The target is a DUF2188 domain-containing protein.

Target sequence: MLIRLQCEQRQWRVLHPDRPEPIEFRDGARAYDFAEALARLHFVDTGQRAAVRVEASGAYVEAVSYG

Starting minibinder sequence: QRRRRRRRRRRRLLRLSRRQWRRLRRRIRRILRRAGEENPSETDYEIFLAMLMTIDDEEDVREFAEWFAELLGSPENAEEVYEEFVEIWRELQQ

Folding the sequences together gives this model.
Amino acid sequence: MLIRLQCEQRQWRVLHPDRPEPIEFRDGARAYDFAEALARLHFVDTGQRAAVRVEASGAYVEAVSYG
Amino acid sequence: QRRRRRRRRRRRLLRLSRRQWRRLRRRIRRILRRAGEENPSETDYEIFLAMLMTIDDEEDVREFAEWFAELLGSPENAEEVYEEFVEIWRELQQ
Repeated sequence: MLIRLQCEQRQWRVLHPDRPEPIEFRDGARAYDFAEALARLHFVDTGQRAAVRVEASGAYVEAVSYG
Repeated sequence: QRRRRRRRRRRRLLRLSRRQWRRLRRRIRRILRRAGEENPSETDYEIFLAMLMTIDDEEDVREFAEWFAELLGSPENAEEVYEEFVEIWRELQQ
């Protein structure tokens, strides 16, 4: 599972692959904590690998993975 | 310091046993069913828990519970929802 974290115009967006609507935050640290929690919970609950990808300006970095 | 505390605390909370997670999920299912969601998805549970795990202040838990009760069409139950959310939140802080 891949949780995507984006920042545009001071808005942080967490994109869950099973939901069409992004979850929005004004605080990047909170957005990251939420994305990390989603990935960790998914791995703990299902045993499937999960990761957080931070996306900015056409590039991306995998910030953390579980599994 | 605050970021280190949050990350350290969060990692300890995520060490809950498989049995403890099942118990928490059953409680969350009851909450969602009372609000009209008969068959919550796995994603619903994960989003709910992740939202609570990122809250640092009990007052923000109350705001989340009020928002949740209103969203699910049961605003008259907001205080009862808060009482259940804050109990779960406190367990996640241990």

All structures here are computed, and every change in binding is a prediction rather than a measurement.

Trial 1 makes the swap E42R in the binder's third helix, where the glutamate sits near the target's D45. Predicted affinity increases. R42 rests against target T46, and binder I47 gains contact with target I23. Removing a negative charge beside an aspartate probably relieves repulsion. This variant becomes the current lead.

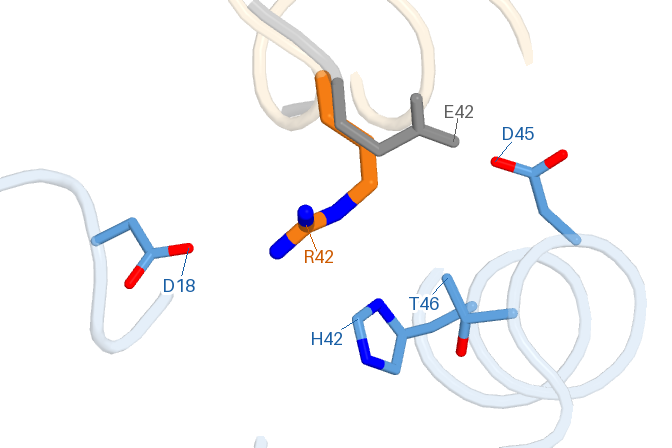
E42R is shown with target D18, H42, D45 and T46, with the old side chain gray, the new one orange and target residues blue. Here and below, any dashes link polar atoms that lie close in one sampled model; the discussion ignores those that don't recur across predictions.

Trial 2 combines I47R and M53S on the same helix. I47 lies against target R19 and I23, and M53 against target L41. The variant is a much poorer predicted binder, and the model cannot place it reliably. Arginine may clash in charge with target R19, while serine offers little to cover a leucine, but either swap could be responsible. The current lead stays.

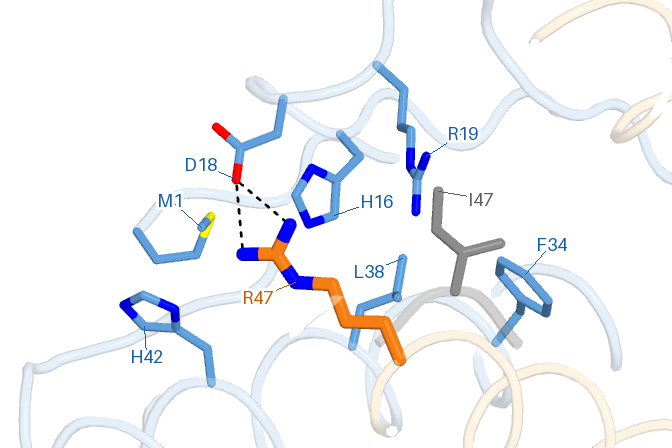
I47R is shown with target M1, H16, D18, R19, F34, L38 and H42.

Trial 3 pairs E46L with M53L. E46 touches and hydrogen-bonds to target H42, close to the like-charged target D45, and M53 contacts target L41. Predicted affinity is lower, so neither swap is kept. The binder shifts, with L46 lying against target L41, H42 and D45, and L53 only grazing target A37 and L41. The lost hydrogen bond or the looser fit at position 53 may outweigh the relief of repulsion.

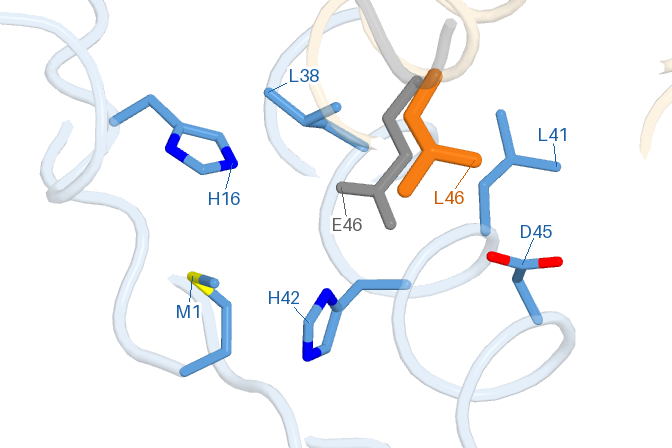
E46L is shown with target M1, H16, L38, L41, H42 and D45.

Trial 4 brings R6A, R10I, I47L and A50Q. R6 brushes target D33, R10 has no consistent partner, I47 meets target R19 and I23, and A50 nestles against target F34, A37 and L38. By the model, this variant is far less likely to bind, and it is dropped. No dependable complex emerges. Forcing a longer, polar glutamine into the alanine's hydrophobic niche is a plausible cause, though the swaps cannot be separated.

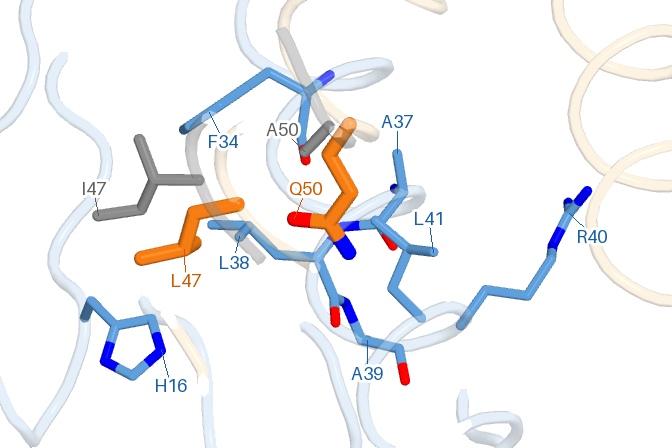
I47L and A50Q, laid onto the earlier design's pose, are shown with target H16, F34, A37, L38, A39, R40 and L41.

Trial 5 tests W21R and T54A. W21, in the second helix, touches target L41, while T54, in the third, touches target D33 and F34. The result is a better predicted binder and becomes the current lead. R21 makes no lasting contact, and A54 keeps the threonine's partners. The tryptophan is evidently dispensable, and alanine may fit more easily against the target helix, but the contacts do not clearly explain the gain.

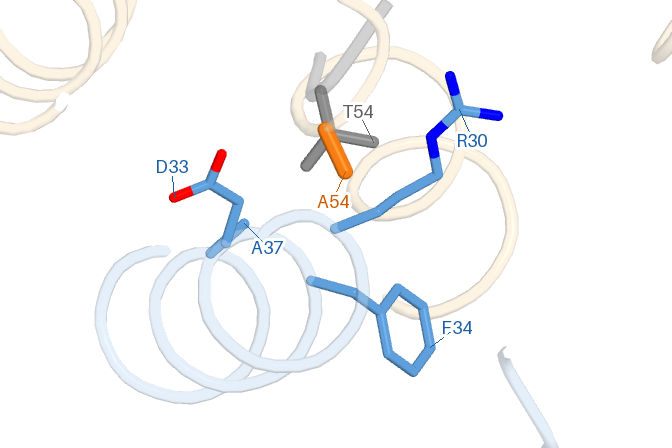
T54A is shown with target R30, D33, F34 and A37.

Trial 6 joins A50Q to M53W. A50 sits against target F34, A37 and L38, and M53 against target A37 and L41. Predicted affinity decreases sharply, and the current lead stands. The model finds no convincing placement. Both swaps add bulk where the two helices meet, so crowding is a reasonable guess, although neither is tested alone.

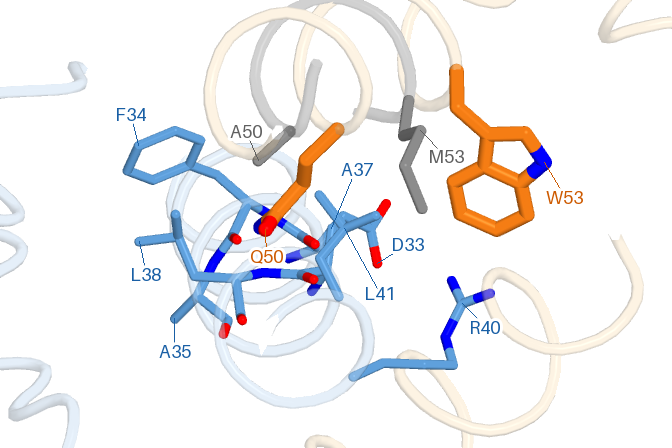
A50Q and M53W, laid onto the earlier design's pose, are shown with target D33, F34, A35, A37, L38, R40 and L41.

Trial 7 introduces L14F, L49M, E70R and I88V. L14 touches target V44 and L49 touches target L41, while E70 and I88 have no regular target partners. Predicted affinity is much higher, and all four swaps enter the current lead. F14 lies against target R40 and L41, M49 stays on target L41, and V88 remains out of contact. R70, in the fourth helix, forms a salt bridge with target E21. That charge pair and the broad phenylalanine ring are plausible contributors, but the gain belongs to the set.

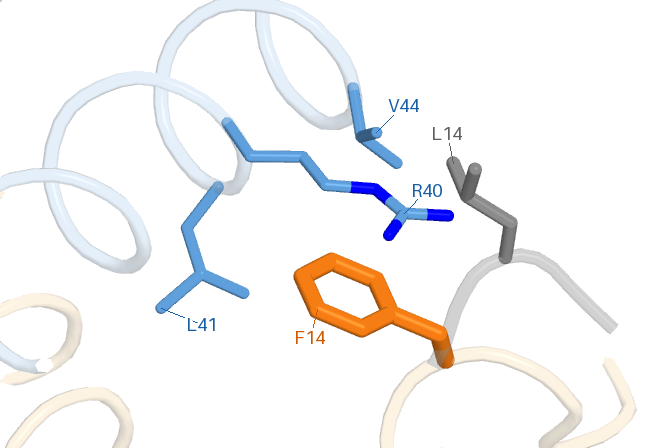
L14F is shown with target R40, L41 and V44.

Trial 8 makes R11E and I55L, at a first-helix position and a loop position that lack steady contact with the target. The variant is much less likely to bind, by the model, and is set aside. E11 just reaches target R40, and L55 just reaches target R30. Elsewhere, binder R70 loses its bridge to target E21, binder W67 leaves target I23, and binder L71 leaves target R19. The swaps seem to disturb the fourth helix's fit indirectly, though how is unclear.

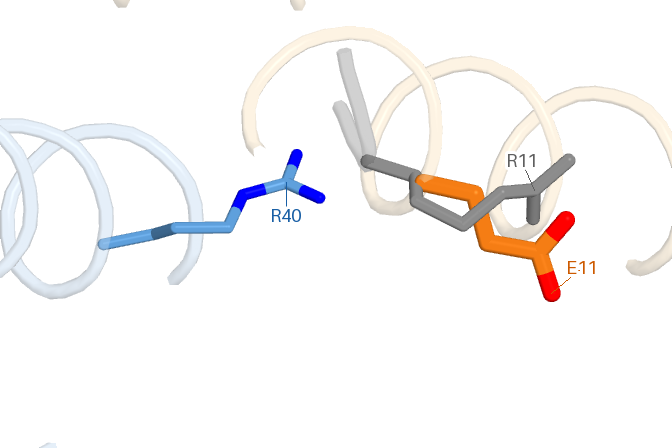
R11E is shown with target R40, with the old binder laid onto the new pose.

Trial 9 combines F64W and R70H. F64 lightly touches target I23, and R70 holds the salt bridge to target E21. Predicted affinity falls steeply, so the current lead remains. W64 lies against target I23 and F25, but H70 has no stable partner. Histidine is shorter than arginine and mostly uncharged, so the lost bridge is a likely cost. The larger ring at position 64 may also contribute.

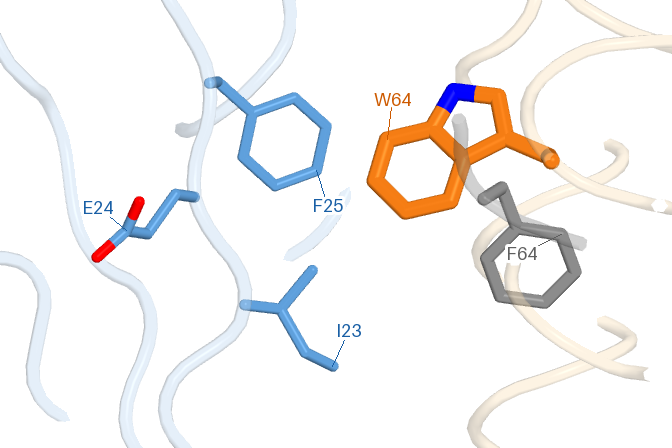
F64W is shown with target I23, E24 and F25.

Trial 10 makes the single swap L71Q, replacing a leucine that leans on target R19. This is a far poorer predicted binder and is not kept. Q71 makes no sustained contact, and in the first helix, binder R6 leaves target R30 and binder R10 loses a salt bridge to target E36. Glutamine may sit poorly at this spot and alter how the whole binder settles.

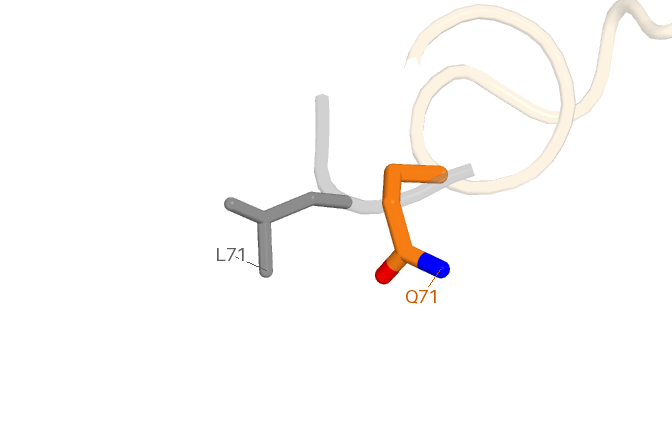
L71Q is shown with the old binder laid onto the new pose and no target residue close enough to be drawn.

Trial 11 tries E63M and L71T. E63 forms a salt bridge with target R26, and L71 rests on target R19. Predicted affinity rises, making this the current lead. M63 lies against target E24, and T71 skims target R19 and E21. Binder I47 gains contact with target H16 and L38, and binder D60 forms a salt bridge with target R30. Leucine is therefore not essential at position 71. The compact threonine may fit where glutamine does not, or M63 may compensate for it.

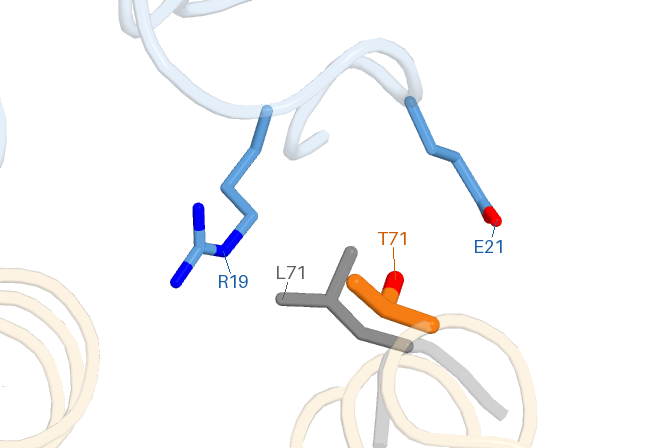
L71T is shown with target R19 and E21.

Trial 12 pairs T43E with E46R. T43 touches target H16 and R19 and hydrogen-bonds to target D18. E46 touches target L41 and hydrogen-bonds to target H42, near target D45. The model rates the variant less likely to bind, and the current lead is retained. E43 hydrogen-bonds to target H16 and H42, and R46 forms a salt bridge with target D45. These attractive pairings apparently fail to repay the loss of the original hydrogen bonds and of binder R10's bridge to target E36.

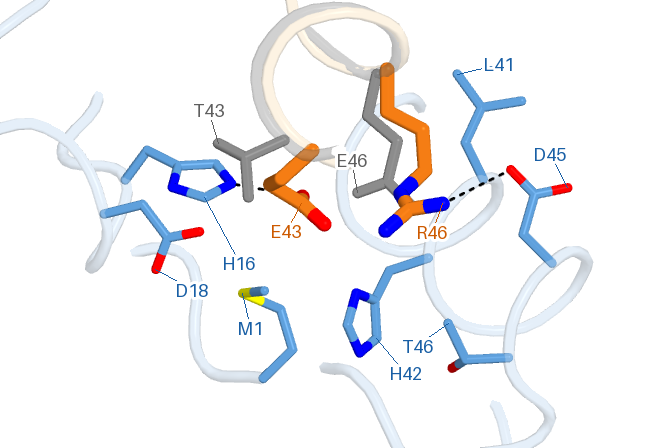
E46R and T43E are shown with target M1, H16, D18, L41, H42, D45 and T46.

Trial 13 makes R10I, S41R, D44E and M53Q. R10 bridges to target E36 near target R40, and M53 covers target L41. Binder S41 and D44 both engage target R19, by a hydrogen bond and a salt bridge respectively. Predicted affinity is far lower, with no trustworthy complex, and the swaps are discarded. Placing an arginine beside target R19 while lengthening its acidic partner could disrupt that site, but the other swaps may matter as well.

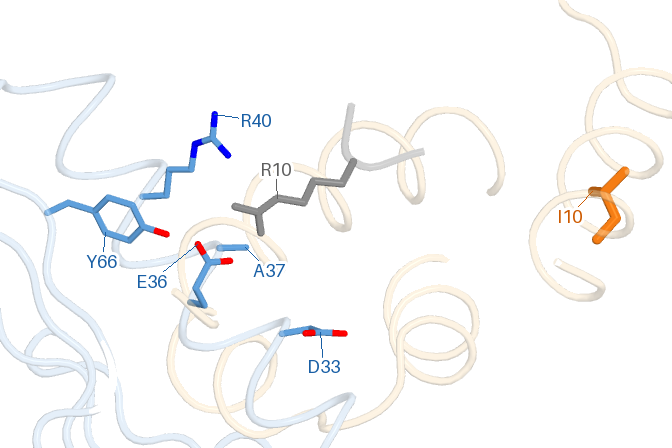
R10I, laid onto the earlier design's pose, is shown with target D33, E36, A37, R40 and Y66.

Trial 14 tests E46M alone, replacing the glutamate that touches target L41 and hydrogen-bonds to target H42. Predicted affinity decreases, leaving the current lead in place. M46 lies against target L41 and D45, and binder R42 trades its contact with target T46 for a salt bridge to target D45. Like leucine and arginine before it, methionine makes no hydrogen bond to the histidine. That bond seems worth the glutamate's proximity to another negative charge.

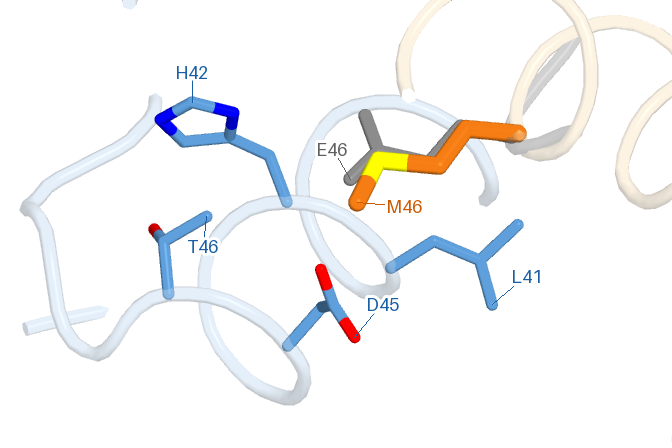
E46M is shown with target L41, H42, D45 and T46.

Trial 15 combines D60E and R70E. D60 forms a salt bridge with target R30, and R70 with target E21. The variant is a much poorer predicted binder and goes no further. E60 keeps its bridge, while E70 has no lasting partner. Reversing the charge at position 70 probably turns attraction to target E21 into repulsion, although D60E may share the blame.

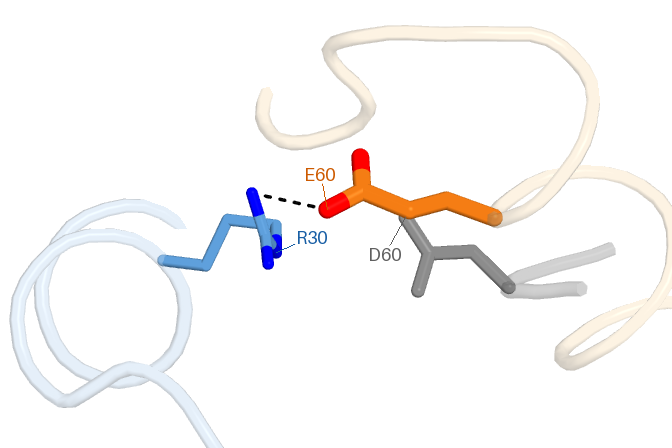
D60E is shown with target R30.

Trial 16 makes D44W, replacing the aspartate that pairs with target R19. By the model, binding becomes far less likely, and the current lead holds. The variant finds no reliable position on the target. Tryptophan removes the negative charge and adds a large ring, and either effect could explain why this single swap is so costly.

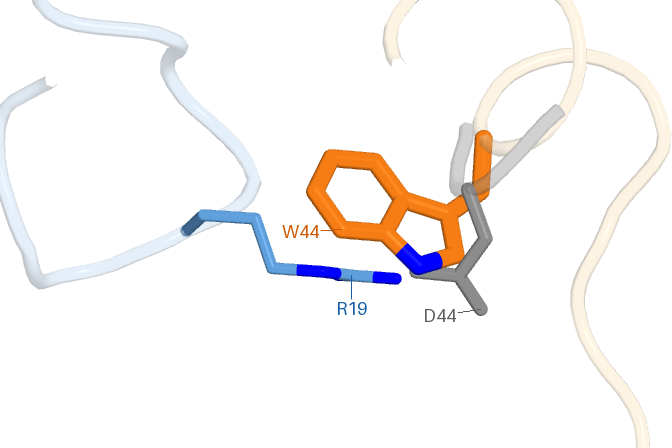
D44W, laid onto the earlier design's pose, is shown with target R19.

Trial 17 brings R6I, D44E, E46M and D60E. R6 touches target R30, D44 bridges to target R19, E46 hydrogen-bonds to target H42, and D60 bridges to target R30. Predicted affinity drops heavily, and none of the swaps is kept. The model cannot settle on a complex. E46M alone costs less, so the other swaps probably add to the damage. D44E again appears in a variant that cannot be placed, hinting that length matters at position 44.

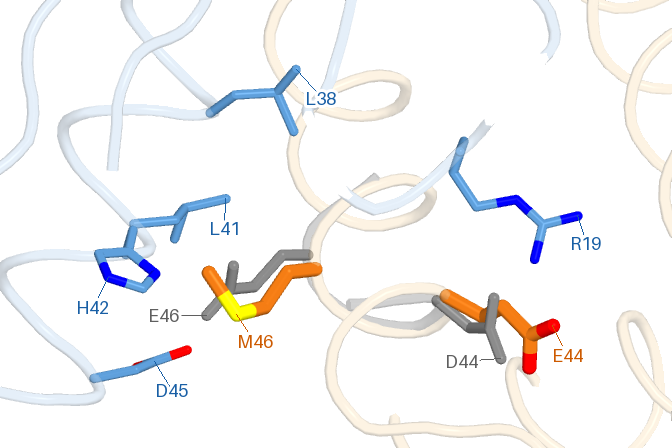
E46M and D44E are shown with target R19, L38, L41, H42 and D45.

Trial 18 isolates D60E, lengthening the acid that pairs with target R30. Predicted affinity is lower, so the current lead is unchanged. E60 keeps the salt bridge and also lies against the arginine, but binder R6 loses contact with target R30 and binder E46 with target L41. The extra methylene may nudge the binder out of its preferred fit. The penalty is smaller than in trial 15, which suggests that R70E does harm of its own.

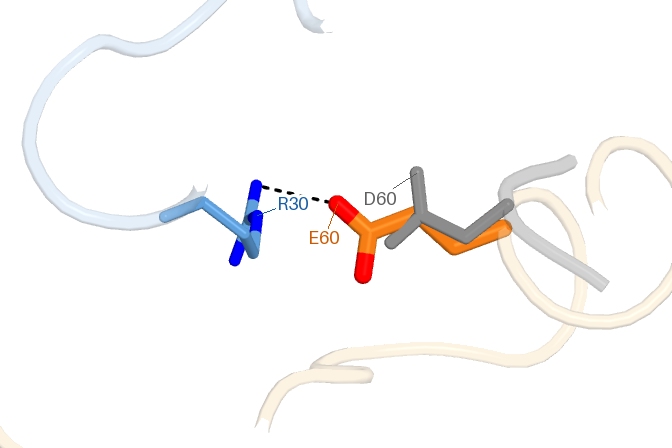
D60E is shown with target R30.

The best design overall comes from trial 11 and carries L14F, W21R, E42R, L49M, T54A, E63M, E70R, L71T and I88V. It is a far better predicted binder than the starting design, and its interface is modelled with confidence.

Final sequence: QRRRRRRRRRRRLFRLSRRQRRRLRRRIRRILRRAGEENPSRTDYEIFMAMLMAIDDEEDVRMFAEWFARTLGSPENAEEVYEEFVEVWRELQQ

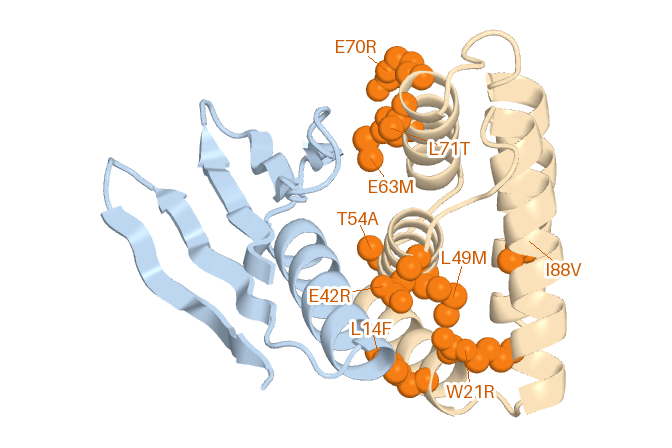
The final complex is shown with the target pale blue, the binder pale orange and the side chains that differ from the start as orange spheres.

For this target, the predictions favor a close hydrophobic fit against F34, A37, L38 and L41. The binder supplies it with small alanines at 50 and 54 and larger nonpolar side chains at F14, I47, M51 and M53. Binder M63, F64 and W67 extend the interface along the target strand from I23 to F25, with W67 also hydrogen-bonding to the backbone of target E21 and P22.

Around that core, the predictions favor well-matched polar partners. These are short aspartates at binder 44 and 60 for target R19 and R30, and an arginine at binder 70 for target E21. Near target D45, arginine is preferred to glutamate at binder 42, yet glutamate is preferred at binder 46, where it hydrogen-bonds to target H42. Binder S41, T43 and R10 add polar contacts to target R19, D18 and E36 respectively.

The clearest swaps to avoid, each predicted to weaken binding on its own, are tryptophan at binder 44, methionine at 46, glutamate at 60 and glutamine at 71. Combined swaps also argue, less firmly, against enlarging binder A50, replacing I47 or M53, lengthening D44, or removing the positive charge at 70.